Scientist: The target is an acyl-CoA thioester hydrolase from Pseudonocardiaceae, with this sequence: MGVSTRIEVRGYELDSLGHVNHAVYHQYGEVARMKAFAVAGCDWDELMRRRIGPVLLSTTVNFRAELRGGDVVDVSCAAKFGTGKTFTLEQQIVKVDGTVSAEMYGVFGVMDLDARKLFADPRATLESAGLDMGVLLDG

The starting minibinder is: GPVFGEDSVVALVNPEYIGDEEDALDVIRGPGSLFPDNLRLFMASVAAVVRALADVLTDDDLDAILRVGRELRPDDADEFERQYRALVEAVKNQ

The two are predicted to dock like this:
Amino acid sequence: MGVSTRIEVRGYELDSLGHVNHAVYHQYGEVARMKAFAVAGCDWDELMRRRIGPVLLSTTVNFRAELRGGDVVDVSCAAKFGTGKTFTLEQQIVKVDGTVSAEMYGVFGVMDLDARKLFADPRATLESAGLDMGVLLDG
Amino acid sequence: GPVFGEDSVVALVNPEYIGDEEDALDVIRGPGSLFPDNLRLFMASVAAVVRALADVLTDDDLDAILRVGRELRPDDADEFERQYRALVEAVKNQ
Repeated sequence: MGVSTRIEVRGYELDSLGHVNHAVYHQYGEVARMKAFAVAGCDWDELMRRRIGPVLLSTTVNFRAELRGGDVVDVSCAAKFGTGKTFTLEQQIVKVDGTVSAEMYGVFGVMDLDARKLFADPRATLESAGLDMGVLLDG
Repeated sequence: GPVFGEDSVVALVNPEYIGDEEDALDVIRGPGSLFPDNLRLFMASVAAVVRALADVLTDDDLDAILRVGRELRPDDADEFERQYRALVEAVKNQ
């Protein structure tokens, strides 16, 4: 179901009550997305040479259960492409005991960095730069 | 820290990457397909878009968002519309 990343919650990521704060959940999401793009074969130098920038337009997070220091989680990342200028990355943060900690949904575009406009076909644009977006598809 | 449970939702939008109404509609279409059983999550995403772009969306743009949202959610379109109109009213009165 897409690409998964295992993360151990570190002590420096905790608030004074021993809980993972809001910003850290977004950081876990970003780490997992970067790994997913790496698995898809993303060459960031090639994207920059082509002036192609994937950009996060919107993120929605549903917080289901707290994380504590020493928790181990898997962060999933699966892509869905439609017919417009955007695509989505669906993510879950799940503890090793199966508890869903958060559900995260990112809406992305692919920006022409010179024109500062979104490309009309994000999947085709990424694939032209060498990414295999098929490895990120759900199911 | 975050509030946990079925009611704990945060939605954020990066408006610098959303150039016009058509881009805003595309952003909304993504969550519409992801949250078929959860109007609250969809509304959180829509609210983030409307608030982030309040200075640039016209009344016609806001009407277009309503129409797209209803099309994306045929099973709860009337409830979406009620919540959406309340959202727009709140944004205009700020």

Colleague: Every structure here is computed, and each effect on binding is a model's judgment of the predicted interface, not a measurement.

Scientist: What do Val10→Leu and Leu12→Tyr do to the binder?

Colleague: They are predicted to be damaging. Both positions keep their strand-to-strand backbone hydrogen bonds, to the target's Val61 and Thr59 respectively. However, position 12 loses a hydrogen bond to the target's Ser58, and binder Asn14 loses one to Leu56. A new salt bridge from binder Glu16 to Arg116 apparently doesn't compensate. The starting design remains the template.

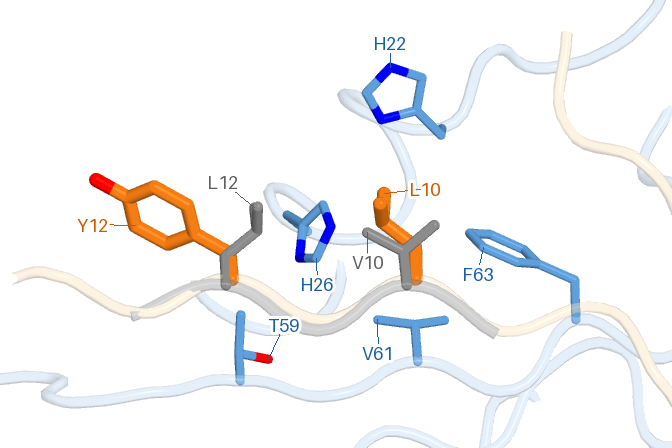
Val10→Leu and Leu12→Tyr near the target's His22, Thr59 and Phe63, with old side chains gray, new ones orange and target residues blue. Only one of the repeated predictions is pictured each time, with dashes for its possible hydrogen bonds; only those that persist from model to model count as bonds in the text.

Scientist: How about Val10→Ile, Phe35→Tyr and Arg40→Tyr?

Colleague: By the model, that variant is far less likely to bind. In the template, Val10 rests against the target's His22 and Phe63, Phe35 meets Thr60 and Tyr105, and Arg40 grazes Asn62. The variant cannot be placed reliably, so the cause is unclear.

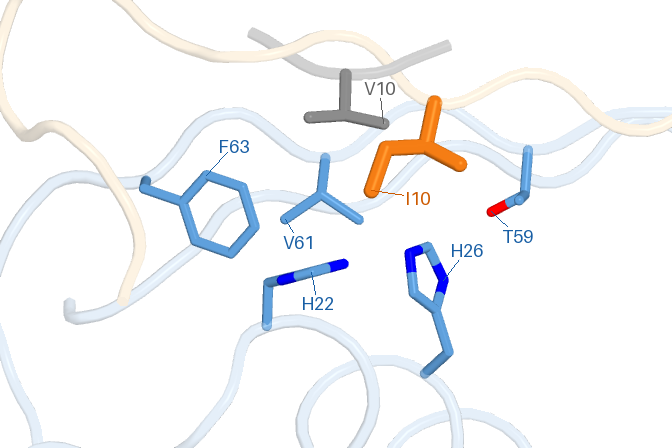
Val10→Ile beside the target's His22, Val61 and Phe63.

Scientist: And Leu34→Gly?

Colleague: It is predicted to be tolerated, though the template stays. Leucine lies across the target's Thr88, Glu90 and Tyr105, whereas glycine only brushes Glu90 and Tyr105. Binder Ser45 also loses its hydrogen bond to Thr60. This helix contact seems dispensable.

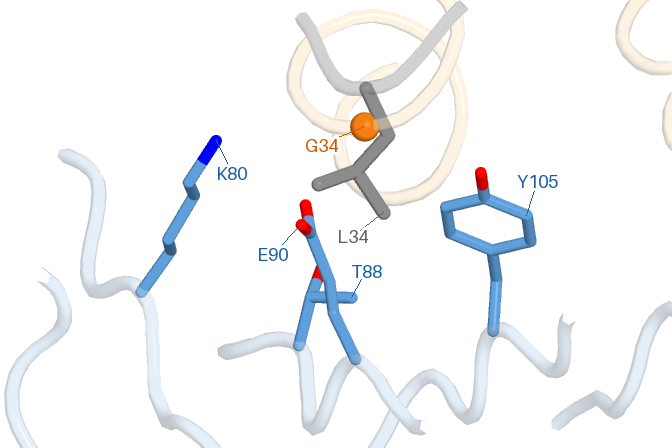
Leu34→Gly opposite the target's Thr88, Glu90 and Tyr105.

Scientist: What happens with Leu12→Val and Val27→Met?

Colleague: The model makes binding less likely. The original leucine sits against the target's Thr59, and the original valine against Leu57. With no dependable placement for the variant, neither mutation can be singled out.

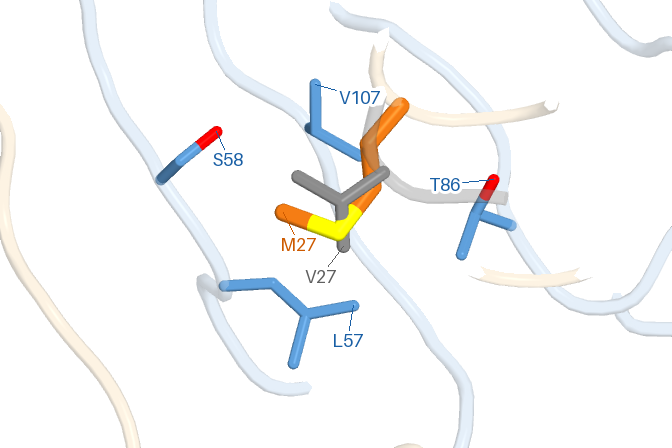
Val27→Met near the target's Leu57, Ser58 and Val107.

Scientist: Suppose we combine Glu22→Lys with Val27→Thr?

Colleague: That is predicted to be severely damaging. Binder Glu22 lies just within reach of the target's Lys85, so reversing its charge could cause repulsion, while threonine would bring a hydroxyl to the greasy Leu57. Both are guesses, since the modelled arrangement is uncertain.

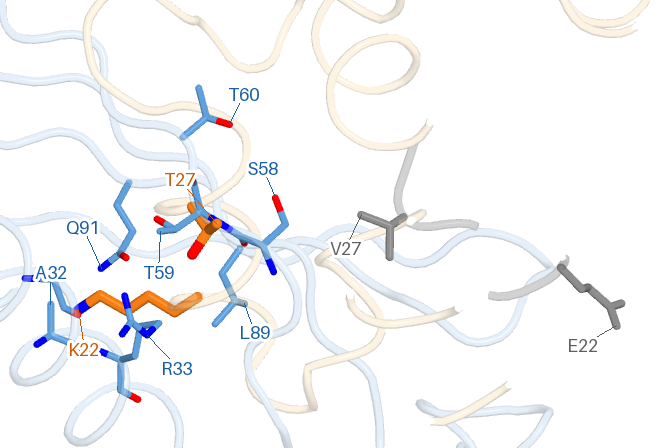
Val27→Thr and Glu22→Lys overlaid on the earlier design's pose, with target residues including Ala32, Arg33 and Thr59.

Scientist: What about Val10→Pro with Ala11→Asp?

Colleague: Binding becomes much less likely, by the model, and no convincing complex emerges. Val10 pairs its backbone with the target's Val61, and Ala11 touches Thr60. Proline lacks the amide hydrogen used in strand pairing, which may matter, though the aspartate could contribute too.

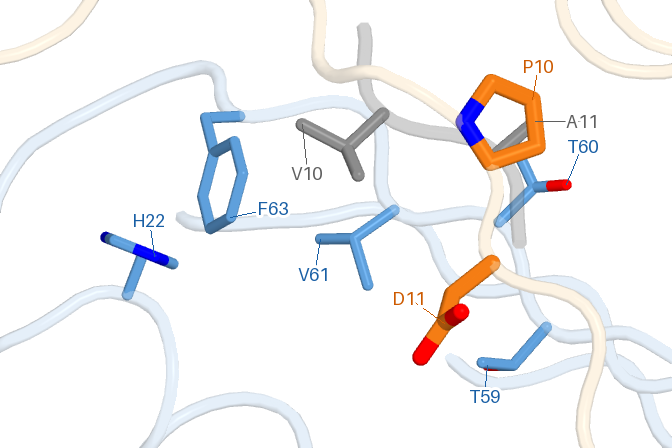
Val10→Pro and Ala11→Asp alongside the target's Thr60, Val61 and Phe63.

Scientist: Does Pro2→Asp change anything?

Colleague: It is predicted to be neutral, so we keep the template. Proline touches the target's His22 and Phe63, while aspartate makes no lasting contact. The binder's tip appears to contribute little.

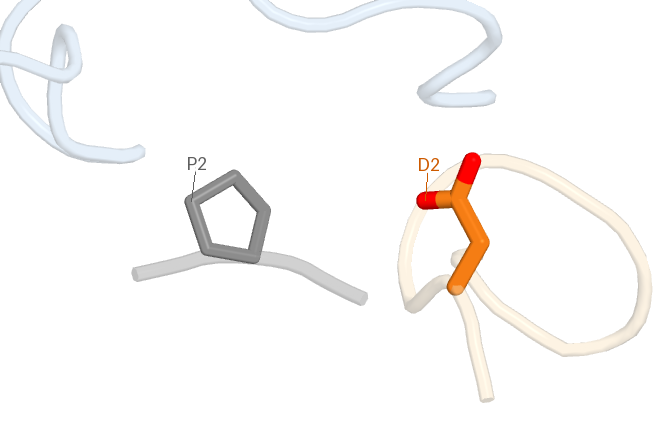
Pro2→Asp with the old binder overlaid on the new pose, and no target residue near enough to draw.

Scientist: And Glu21→Ile?

Colleague: This mutation is predicted to be advantageous and enters the template. Neither side chain at this helix position makes steady contact with the target, so the contacts don't explain the gain.

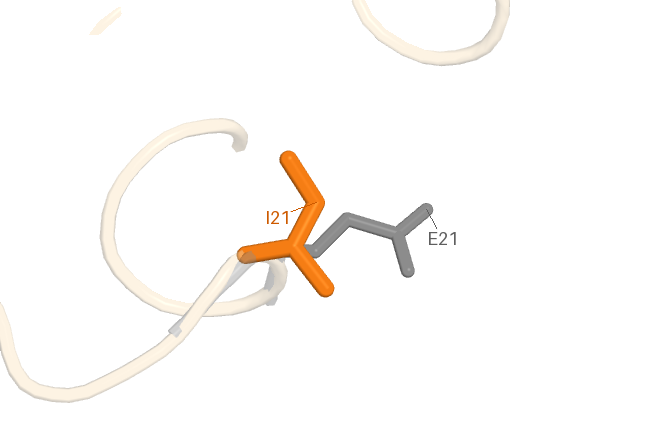
Glu21→Ile, with no target residue close enough to show.

Scientist: How do Ile18→Val, Pro31→Ala and Leu34→Phe fare?

Colleague: Together they are predicted to be very damaging, and are dropped. The binder shifts: position 18 leaves the target's Leu57, position 31 moves from Val107 to Tyr105, and Phe34 reaches Glu103 and Met104. Meanwhile, binder Ser8 and Val10 lose their backbone bonds to Phe63 and Val61. The new helix contacts seem a poor trade for strand pairing.

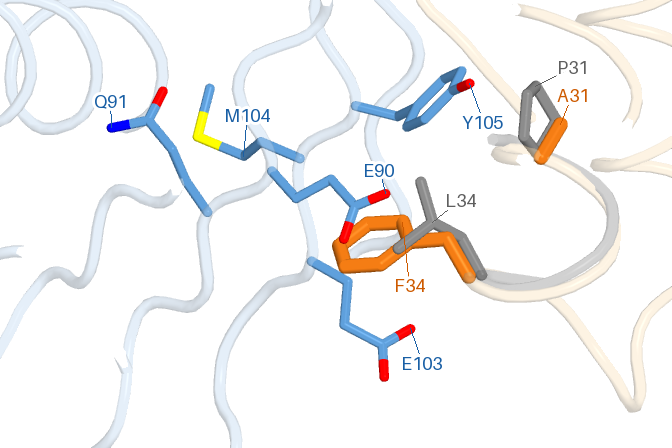
Leu34→Phe and Pro31→Ala near the target's Glu90, Met104 and Tyr105, with the old binder overlaid on the new pose.

Scientist: What does Val10→Glu do?

Colleague: By the model, it makes the binder more likely to bind, and it is carried forward. Glutamate keeps the backbone bond to the target's Val61 and the contact with Phe63, and adds a hydrogen bond to His26. Reaching a polar partner that valine cannot engage probably helps.

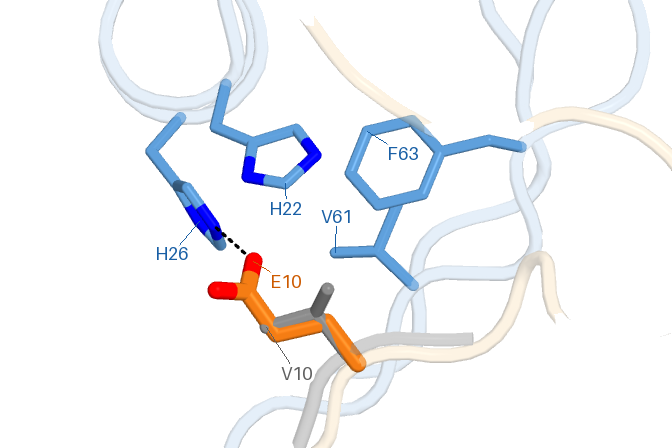
Val10→Glu among the target's His22, His26, Val61 and Phe63.

Scientist: Take Asn14→Lys, Glu22→Gln and Arg40→Thr.

Colleague: Heavy damage is predicted. In the template, Asn14 pairs its backbone with the target's Leu57, while Glu22 and Arg40 only skim Lys85 and Asn62. The variant has no trustworthy placement, leaving the cause unresolved.

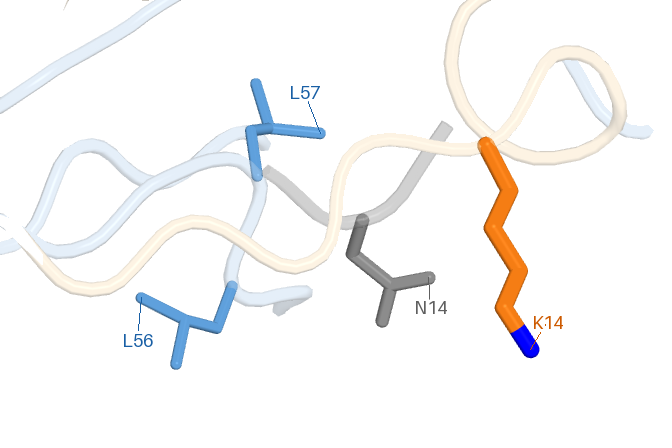
Asn14→Lys overlaid on the earlier design's pose, beside the target's Leu56 and Leu57.

Scientist: What about Ser8→Thr?

Colleague: That variant is less likely to bind, by the model. Threonine keeps the backbone bond to the target's Phe63 and now presses against that residue, but binder Phe35 loses touch with Thr60. The branched side chain may fit this loop awkwardly.

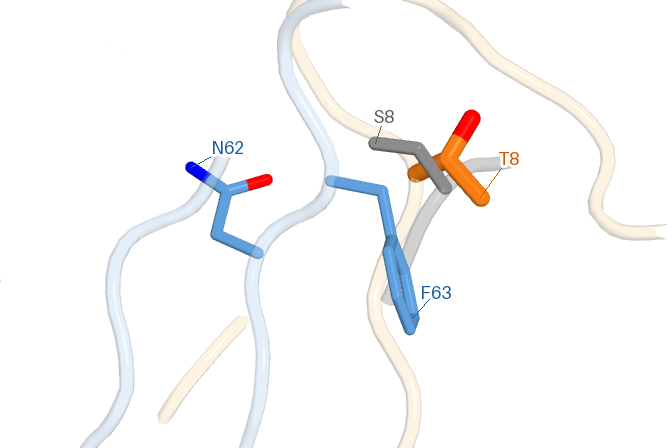
Ser8→Thr next to the target's Asn62 and Phe63.

Scientist: And Asn14→Met?

Colleague: It is predicted to be tolerated, without displacing the template. The backbone bond to the target's Leu57 survives, and methionine settles against Leu56 and Leu57, while binder Pro2 loses contact with Tyr25. The added hydrophobic contact brings no evident gain.

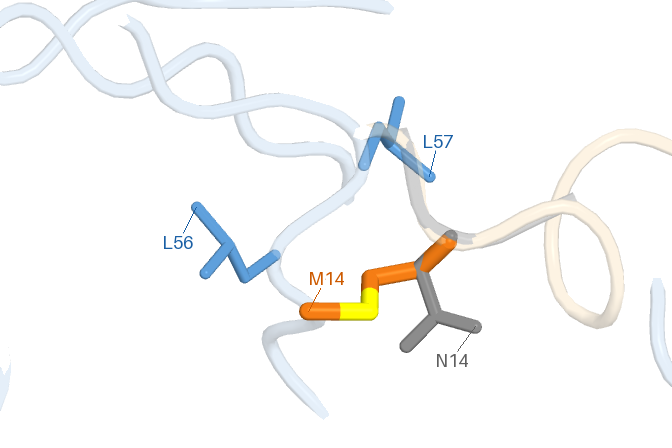
Asn14→Met beside the target's Leu56 and Leu57.

Scientist: How does Tyr17→Gln come out?

Colleague: It is predicted to be highly damaging. Tyrosine covers a hydrophobic patch formed by the target's Val55, Leu57 and Met111, whereas glutamine reaches only Leu57. Since this mutation comes alone, it is good evidence that the broad ring matters.

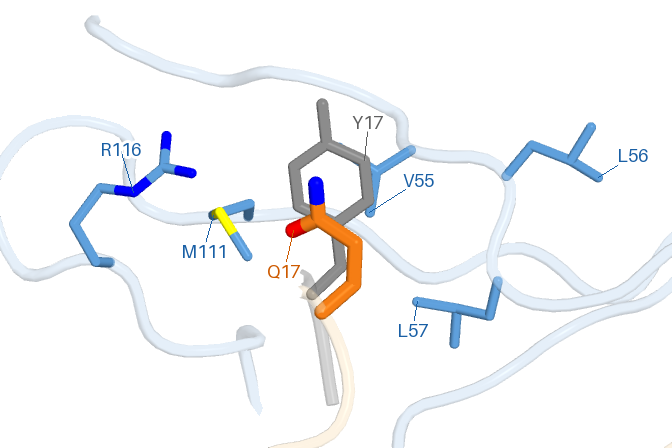
Tyr17→Gln facing the target's Val55, Leu57 and Met111.

Scientist: What of Val3→Asn with Ser8→Gly?

Colleague: The pair is predicted to be advantageous and joins the template. Position 3 still grazes the target's Phe63, and position 8 keeps its backbone bond there. Binder Gly5 gains a backbone bond to Phe63 as well, and Pro31 moves from Val107 to Phe81 and Phe87. Glycine's flexibility may help the loop settle, but the credit can't be divided.

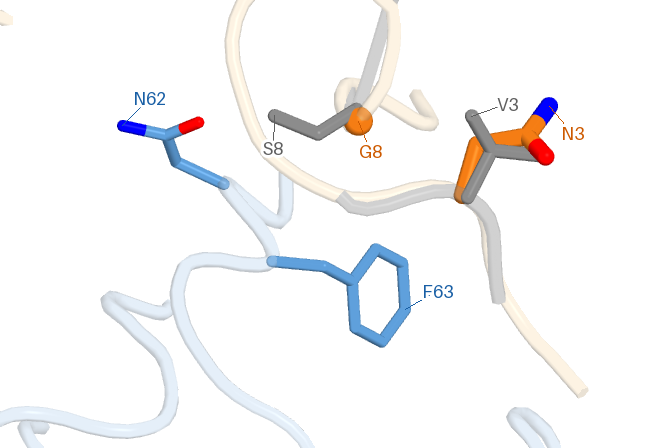
Ser8→Gly and Val3→Asn near the target's Asn62 and Phe63.

Scientist: And Phe4→Leu, Tyr17→Glu and Leu41→Thr?

Colleague: The model rates that variant far less likely to bind. Phe4 spans the target's Phe63 through Glu66, but leucine only grazes Phe63. Glu17 loses Met111 and brings charge to the hydrophobic patch, while Thr41 loosens the contact with Asn62. Binder Gly5 and Leu12 also lose hydrogen bonds. Given the glutamine result, position 17 probably bears some of the blame.

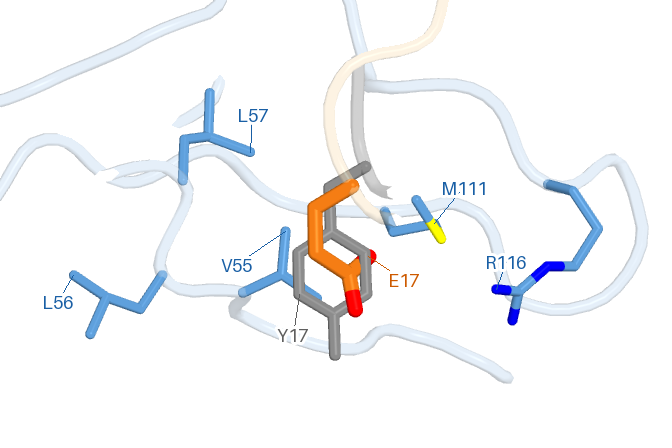
Tyr17→Glu facing the target's Val55, Leu57 and Met111.

Scientist: What does Phe4→Tyr do alone?

Colleague: It is predicted to be tolerated, and the template is unchanged. Either ring lies along the target's Phe63, Arg64, Ala65 and Glu66, so the hydroxyl seems to add little.

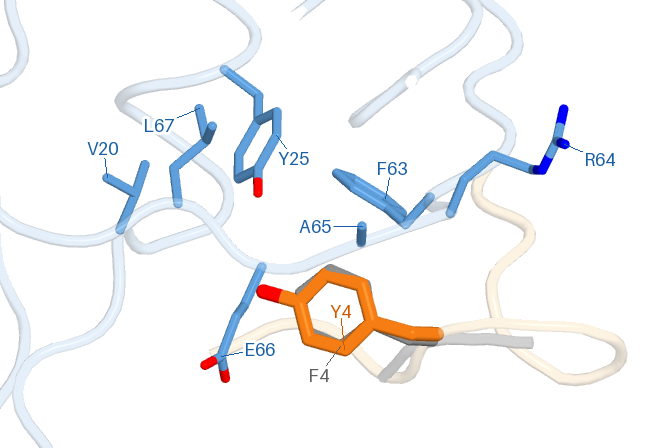
Phe4→Tyr along the target's Phe63, Arg64, Ala65 and Glu66.

Scientist: And Phe4→Tyr together with Leu12→Tyr and Pro31→Ile?

Colleague: This combination is predicted to be advantageous and becomes the template. Tyr4 keeps the same contacts. Tyr12 holds on to the target's Thr59 and reaches His26, though it loses the bond to Ser58, and binder Glu10 loses its bond to His26. Ile31 gives up proline's contacts around Phe81 and Phe87, only brushing Ser58 and Val107. Binder Val9 and Val13 gain contacts with Asn62 and Ser58, and Ser45 bonds to Thr60.

Since Phe4→Tyr alone is neutral, the gain probably involves the other mutations. Leu12→Tyr also appears in the unfavorable pairing with Val10→Leu, so its value may depend on its neighbors.

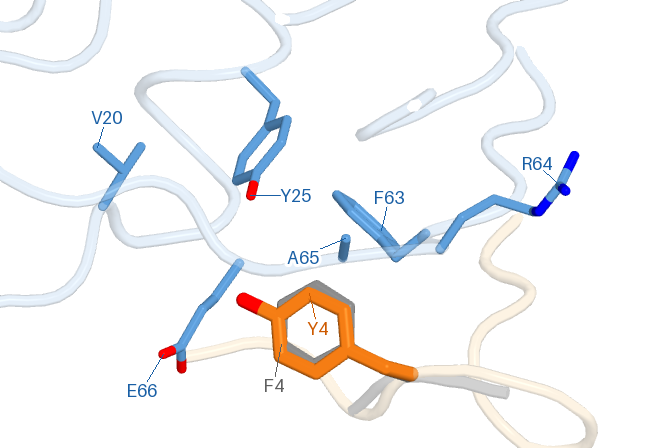
Phe4→Tyr near the target's Tyr25, Phe63 and Arg64.

Scientist: Which design is best overall?

Colleague: That last one, which the model rates far more likely to bind than the start, with a confidently predicted interface. It carries Val3→Asn, Phe4→Tyr, Ser8→Gly, Val10→Glu, Leu12→Tyr, Glu21→Ile and Pro31→Ile: GPNYGEDGVEAYVNPEYIGDIEDALDVIRGIGSLFPDNLRLFMASVAAVVRALADVLTDDDLDAILRVGRELRPDDADEFERQYRALVEAVKNQ

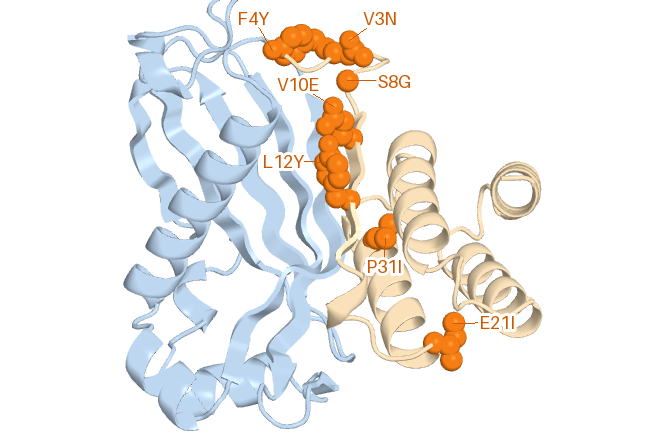
The whole final complex, with the target pale blue, the binder pale orange and side chains that differ from the start as orange spheres.

Scientist: So what does this target want from a binder?

Colleague: The predictions favor a binder that pairs its backbone with the target's strand, through positions 8, 10, 12 and 14 to Phe63, Val61, Thr59 and Leu57. They favor aromatic rings at both ends: tyrosine at 17 over the target's Val55, Leu57 and Met111, and phenylalanine or tyrosine at 4 along Phe63 to Glu66. Between them, they prefer a small residue at 8 and glutamate at 10, with room for tyrosine at 12 near the target's His26. Val27 against the target's Leu57 seems worth keeping, although it is never changed alone, while positions 2, 14 and 34 each accept a substitution.

The predictions argue against glutamine or glutamate at 17, threonine at 8, probably proline within the strand, and helix changes that pull the paired strands apart.